Edits to a minibinder against a HIT domain-containing protein

The target was a HIT domain-containing protein from Pseudomonadota.

Target sequence: MADLHPRLAADTYSLGRFPLSRLLLMNDRTYPWFILVPDREGVSEIQDLSQEDQIALIRESSLLSRAIRATLHPTRINVAALGNMVPQLHVHHIARFEDDPAWPGPVWGFGPAIPYLIPEVRSRIQPLAARLGEDFVLDPQWRAMKVAGVR

Starting binder sequence: GEEDDEELDEEEVEDVIIEYREENSEELQARLNFINNSEDPEAHKKLDEFDEKLEKAKTRKEVIKILKELKAYINEYFKKHGIELDPEREII

All structures and binding outcomes described here were predicted by computation rather than measured.

The first candidate carried I18L/N33D/H44A. In the starting binder, Ile18 lay against target Leu117 and Pro119, Asn33 touched target Ala10 and Tyr13 and hydrogen-bonded to the Thr12 backbone, and His44 hydrogen-bonded to target Arg151. The variant's predicted affinity came out behind that of the start, which remained the working design. No reliable bound structure emerged. Aspartate lacks the donor group of asparagine, which may have cost the Thr12 bond, but the edits were not separated.

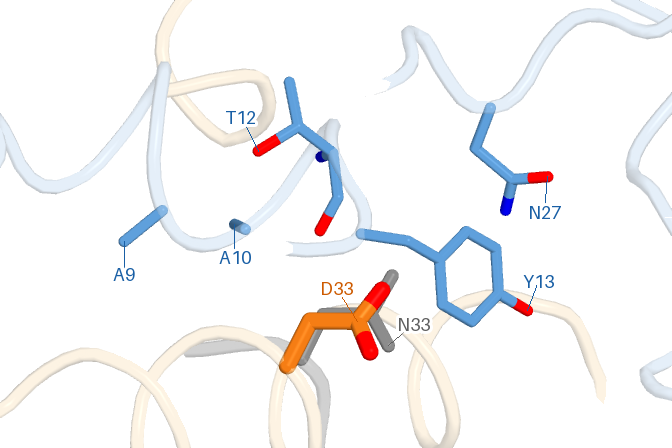
N33D with the variant laid onto the earlier pose, showing the old side chain in gray, the new in orange, and target residues including Ala10, Thr12 and Tyr13 in blue. Here and below, any dashes link polar atoms that lie close in one sampled model; the discussion ignores those that don't recur across predictions.

I17L/L85Y changed binder Ile17, which met target Ala148 from the first helix, and Leu85, a loop residue resting on target Ala10. This form was predicted to grip the target less tightly and was set aside. Its placement was uncertain, although a tyrosine ring may have been too bulky beside Ala10.

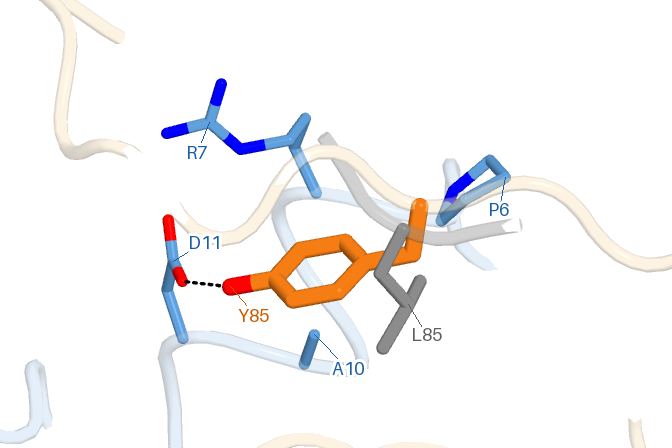
L85Y beside target Pro6, Arg7, Ala10 and Asp11.

H44Q/L85Y paired the same loop edit with replacement of binder His44, a third-helix partner of target Arg151. With these edits, recognition was expected to deteriorate, and neither was kept. The complex could not be modelled with confidence. Both positions had been changed in earlier unfavorable candidates, but never alone, so either could have been responsible.

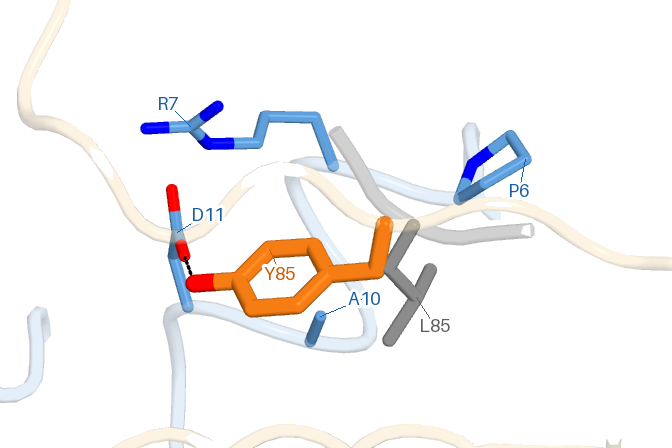
L85Y from the H44Q/L85Y candidate, near target Pro6, Arg7 and Ala10.

E22Q/F34H/L47K altered binder Glu22, which touched target Leu117; Phe34, which covered target Pro6, Ala9 and Ala10; and Leu47, which lay along target Arg151. Following these edits, the target was predicted to be bound worse than by the working design. No dependable pose was found. Histidine may have suited the nonpolar patch less well, and lysine may have been repelled by Arg151.

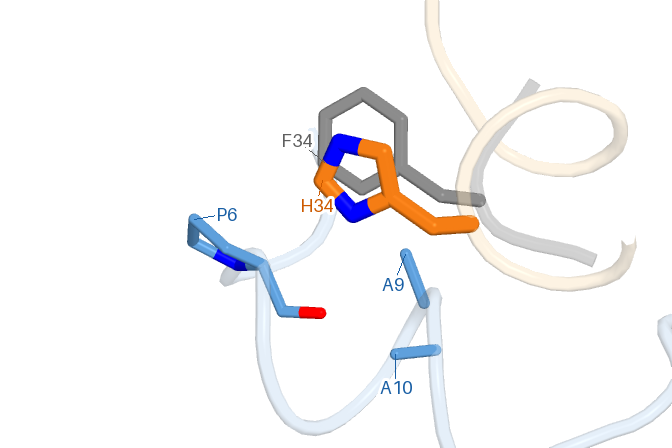
F34H against target Pro6, Ala9 and Ala10.

E22R reversed the charge of binder Glu22, next to target Leu117. Its computed affinity came out about even with the working design, which was retained. The arginine only grazed Leu117, while binder Arg21 lost contact with target Ile118 and binder Asn36 lost its bond to the target Val150 backbone. Charge seemed to matter little beside this nonpolar residue.

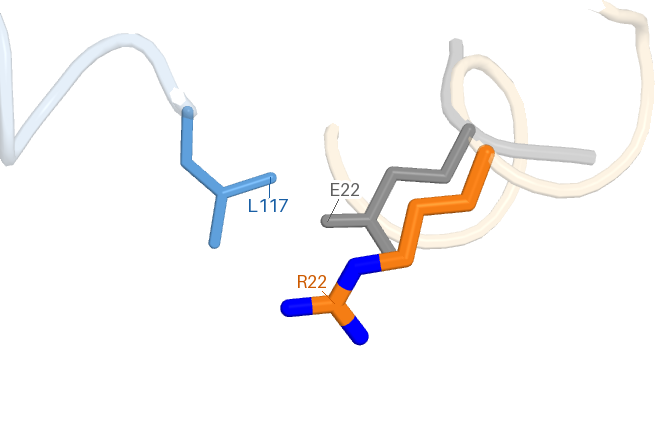
E22R next to target Leu117.

Q29E/N36Y edited the binder's second helix, where Gln29 hydrogen-bonded to target Tyr13, and Asn36 bonded to the target Val150 backbone and touched Arg151. This form was modelled as holding the target less tightly and was dropped. No trustworthy structure was available to explain why; a new charge near Tyr13 and crowding at the target's C-terminus were both plausible costs.

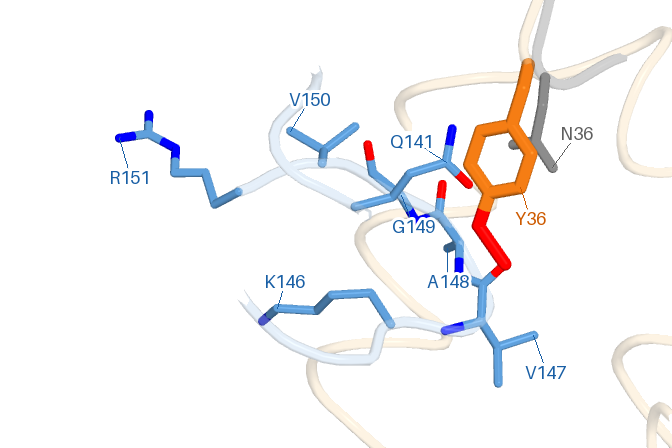
N36Y near target Lys146, Val150 and Arg151.

L85I exchanged the binder leucine on target Ala10 for its isomer. Recognition was predicted to continue essentially unaltered, and the edit was not adopted. Ile85 still met Ala10, and binder Arg89 gained a salt bridge with target Asp11 and a hydrogen bond to the target Asn27 backbone, without evident benefit. Either aliphatic side chain apparently fitted this site.

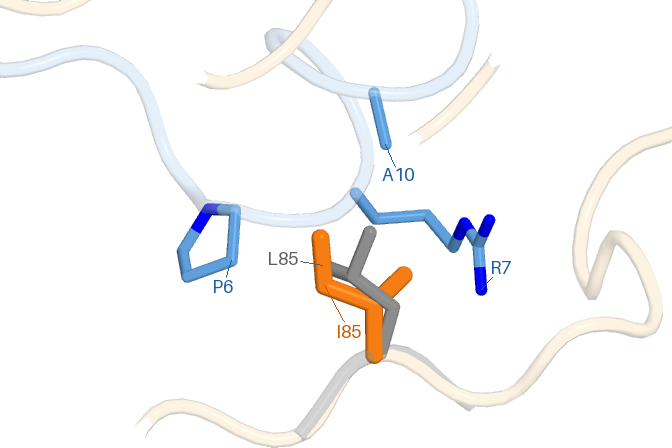
L85I with target Pro6, Arg7 and Ala10.

F34Y/P87S added a hydroxyl to the binder ring covering target Pro6, Ala9 and Ala10, and replaced binder Pro87, a loop residue without a persistent contact. Afterward, the target was expected to be bound about as well as by the working design, which stayed in place. Tyr34 touched Pro6 and Ala10 and formed a main-chain hydrogen bond with Ala9, while Ser87 remained unengaged. Keeping a six-membered aromatic ring probably preserved the packing.

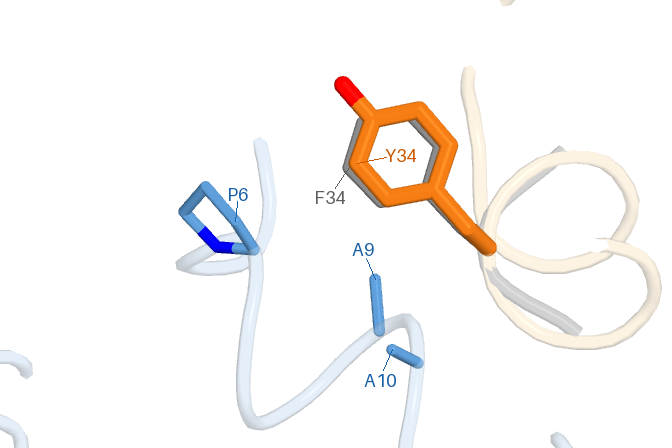
F34Y over target Pro6, Ala9 and Ala10.

D86E/E88T changed binder loop residues Asp86, whose backbone hydrogen-bonded to target Arg7, and Glu88, which had no stable partner on the target. Predicted affinity was roughly level with the working design, and the pair was not carried forward. Glu86 kept the bond, and Thr88 settled against Arg7. A bond made through the main chain plausibly depended little on side-chain length.

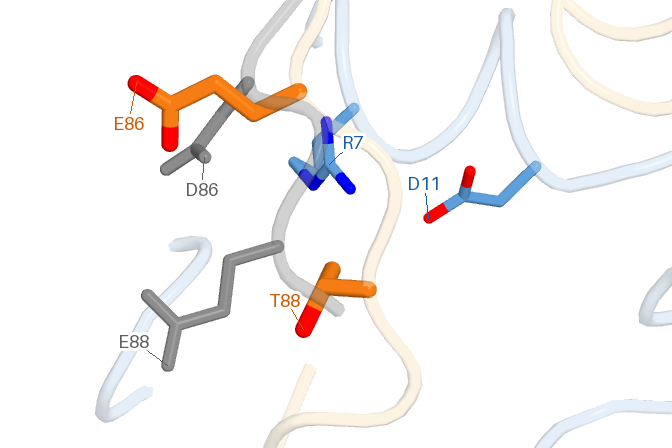
D86E/E88T near target Arg7 and Asp11, with the old binder laid onto the new pose.

E10L/I17L/D51L replaced binder Glu10 and Ile17, which touched target Val147 and Ala148, respectively, and Asp51, which formed a salt bridge with target Lys146 and hydrogen-bonded to the Val150 and Arg151 backbones. This form was predicted to grip about as tightly as the working design and was not kept. Leu10 spread across target Met145, Lys146 and Val147, whereas Leu17 and Leu51 made no lasting contact. Either the added packing offset the losses, or the Asp51 network contributed less than its appearance suggested.

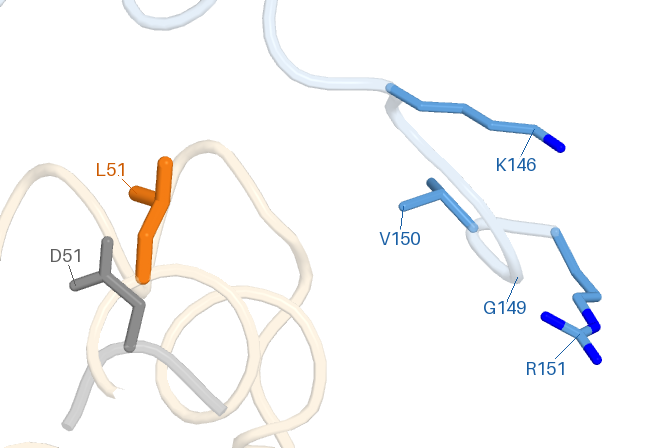
D51L with target Lys146, Gly149, Val150 and Arg151.

E10Y/N37L/D86W altered binder Glu10, beside target Val147; Asp86, bonded to target Arg7; and Asn37, which touched target Leu4 and hydrogen-bonded to the backbones of Ala9, Thr12 and Ser14. Following these edits, predicted binding was worse than with the working design, and no convincing pose was obtained. A leucine side chain cannot reproduce the amide's hydrogen bonds, a likely cost, although the new aromatic residues may also have interfered.

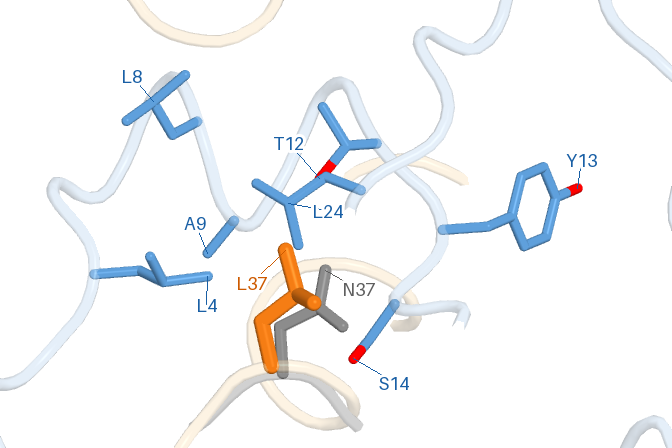
N37L among target Leu4, Ala9, Thr12 and Ser14, with the variant laid onto the earlier pose.

R21E/E39N changed binder Arg21, which touched target Ile118 and bonded to the Gly149 backbone, and loop residue Glu39, which touched target Met1 and formed salt bridges with Arg17 and Arg22. The variant's computed affinity came out ahead, and it became the working design. Glu21 merely brushed Ile118, while Asn39 hydrogen-bonded to target Asp3 and the Met1 backbone. A neutral amide may have suited the neighborhood of acidic Asp3 better than a carboxylate, though neither edit was tested alone.

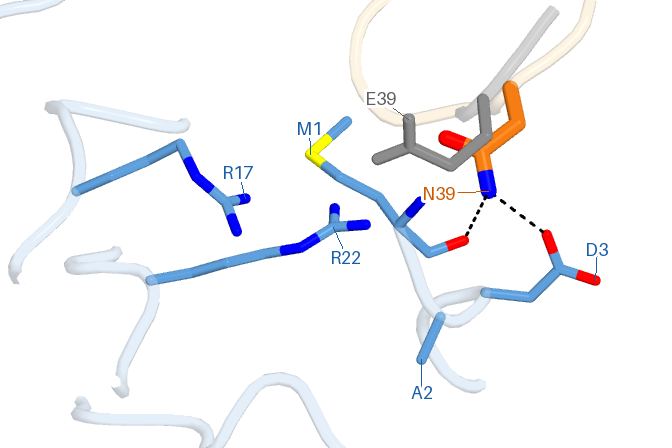
E39N with target Met1, Asp3, Arg17 and Arg22.

E14Q/L32M replaced binder Glu14, salt-bridged to target Arg122, and Leu32, now only marginally in contact with target Val150. This form was expected to hold the target about as tightly as the working design and was not adopted. Gln14 lay against target Val147 and Ala148 and bonded to the Gly149 backbone, and Met32 reached Val150. These gains may have balanced the lost salt bridge.

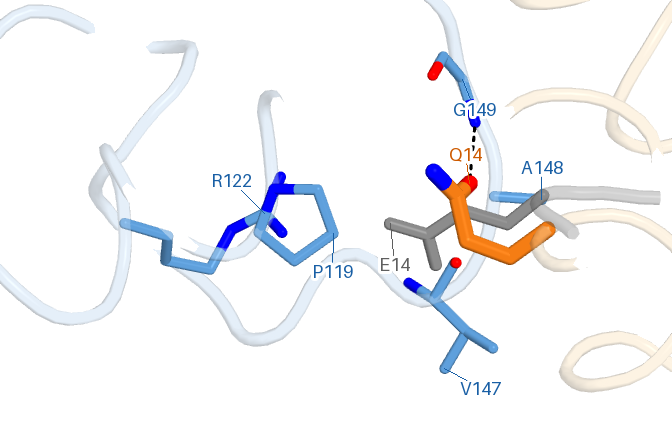
E14Q among target Arg122, Val147, Ala148 and Gly149.

E26A/E55M/E90Q replaced binder Glu26, which met target Pro115 from the second helix; Glu55, which had no regular target contact; and Glu90, which touched target Met85 from the binder's tail. Recognition was predicted to improve, and all three edits were carried forward. Ala26 and Met55 did not engage the target, and Gln90 only skimmed Met85 and Val86. Nearby, binder Leu85 gained contact with target Pro6, and binder Arg89 with target Arg7 and the Met85 backbone, while other tail contacts were lost. The contacts did not clearly explain the gain; reduced negative charge or a repositioned tail might have contributed.

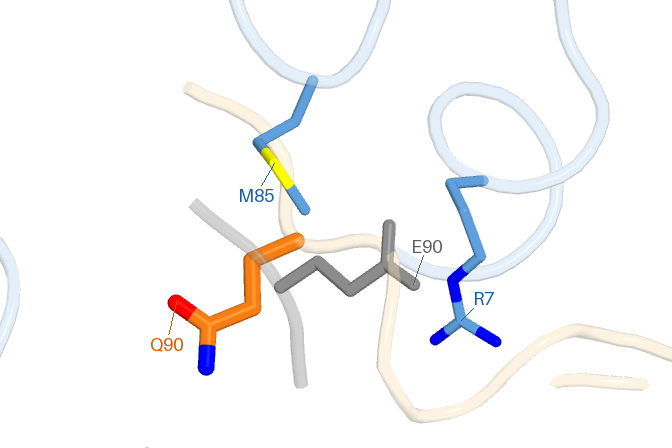
E90Q near target Arg7 and Met85.

E21Q neutralized binder Glu21, which had only light contact with target Ile118. Following this edit, the target was predicted to be bound better than by the working design, and the edit was kept. Gln21 hydrogen-bonded to the backbones of target Tyr116 and Ile118 and rested against Leu117. Binder Ile17 and Gln29 regained packing with target Ala148 and Tyr13, respectively, although the recent contacts with Pro6 and the Met85 backbone disappeared. The amide, able both to donate and to accept hydrogen bonds, probably matched this stretch of backbone better than glutamate.

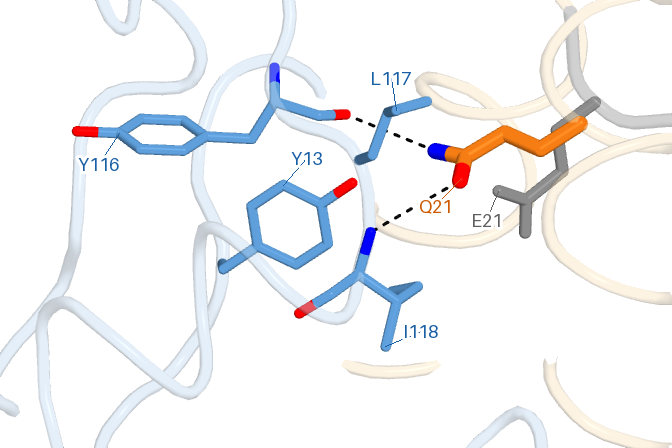
E21Q with target Tyr13, Tyr116, Leu117 and Ile118.

The best design overall differed from the start by R21Q/E26A/E39N/E55M/E90Q. It was predicted to bind far better, and its interface was modelled with confidence.

Final binder sequence: GEEDDEELDEEEVEDVIIEYQEENSAELQARLNFINNSNDPEAHKKLDEFDEKLMKAKTRKEVIKILKELKAYINEYFKKHGIELDPERQII

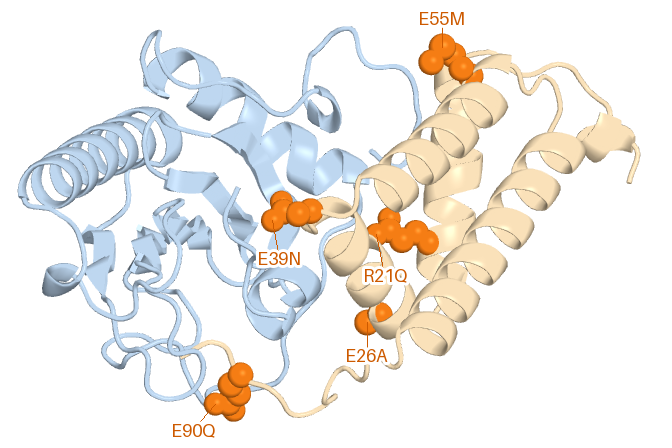
The final complex, with the target in pale blue, the binder in pale orange and side chains that differ from the start as orange spheres.

Taken together, the predictions favored a binder that offered neutral amides to the target's backbone. The clearest case was binder Gln21, facing target Tyr116 and Ile118. Binder Asn39 at the target's N-terminus, Asn33 and Asn37 around target Thr12, and Asn36 at target Val150 fitted the same pattern, although they were examined only in combined edits. The favored packing placed phenylalanine or tyrosine at binder position 34 and leucine or isoleucine at 85, both against target Ala10. In the final model, binder His44, Leu47 and Asp48 surrounded target Arg151, while binder Ile91 and Ile92 supplied nonpolar contacts around target Met26, Leu82 and Trp108.

The predictions placed less weight on salt bridges, since those from binder positions 14, 39 and 51 were each given up without a net penalty. They disfavored combinations that replaced the asparagines at 33, 36 or 37, removed His44, introduced Tyr85, or paired His34 with Lys47, although none of these changes was isolated as the cause.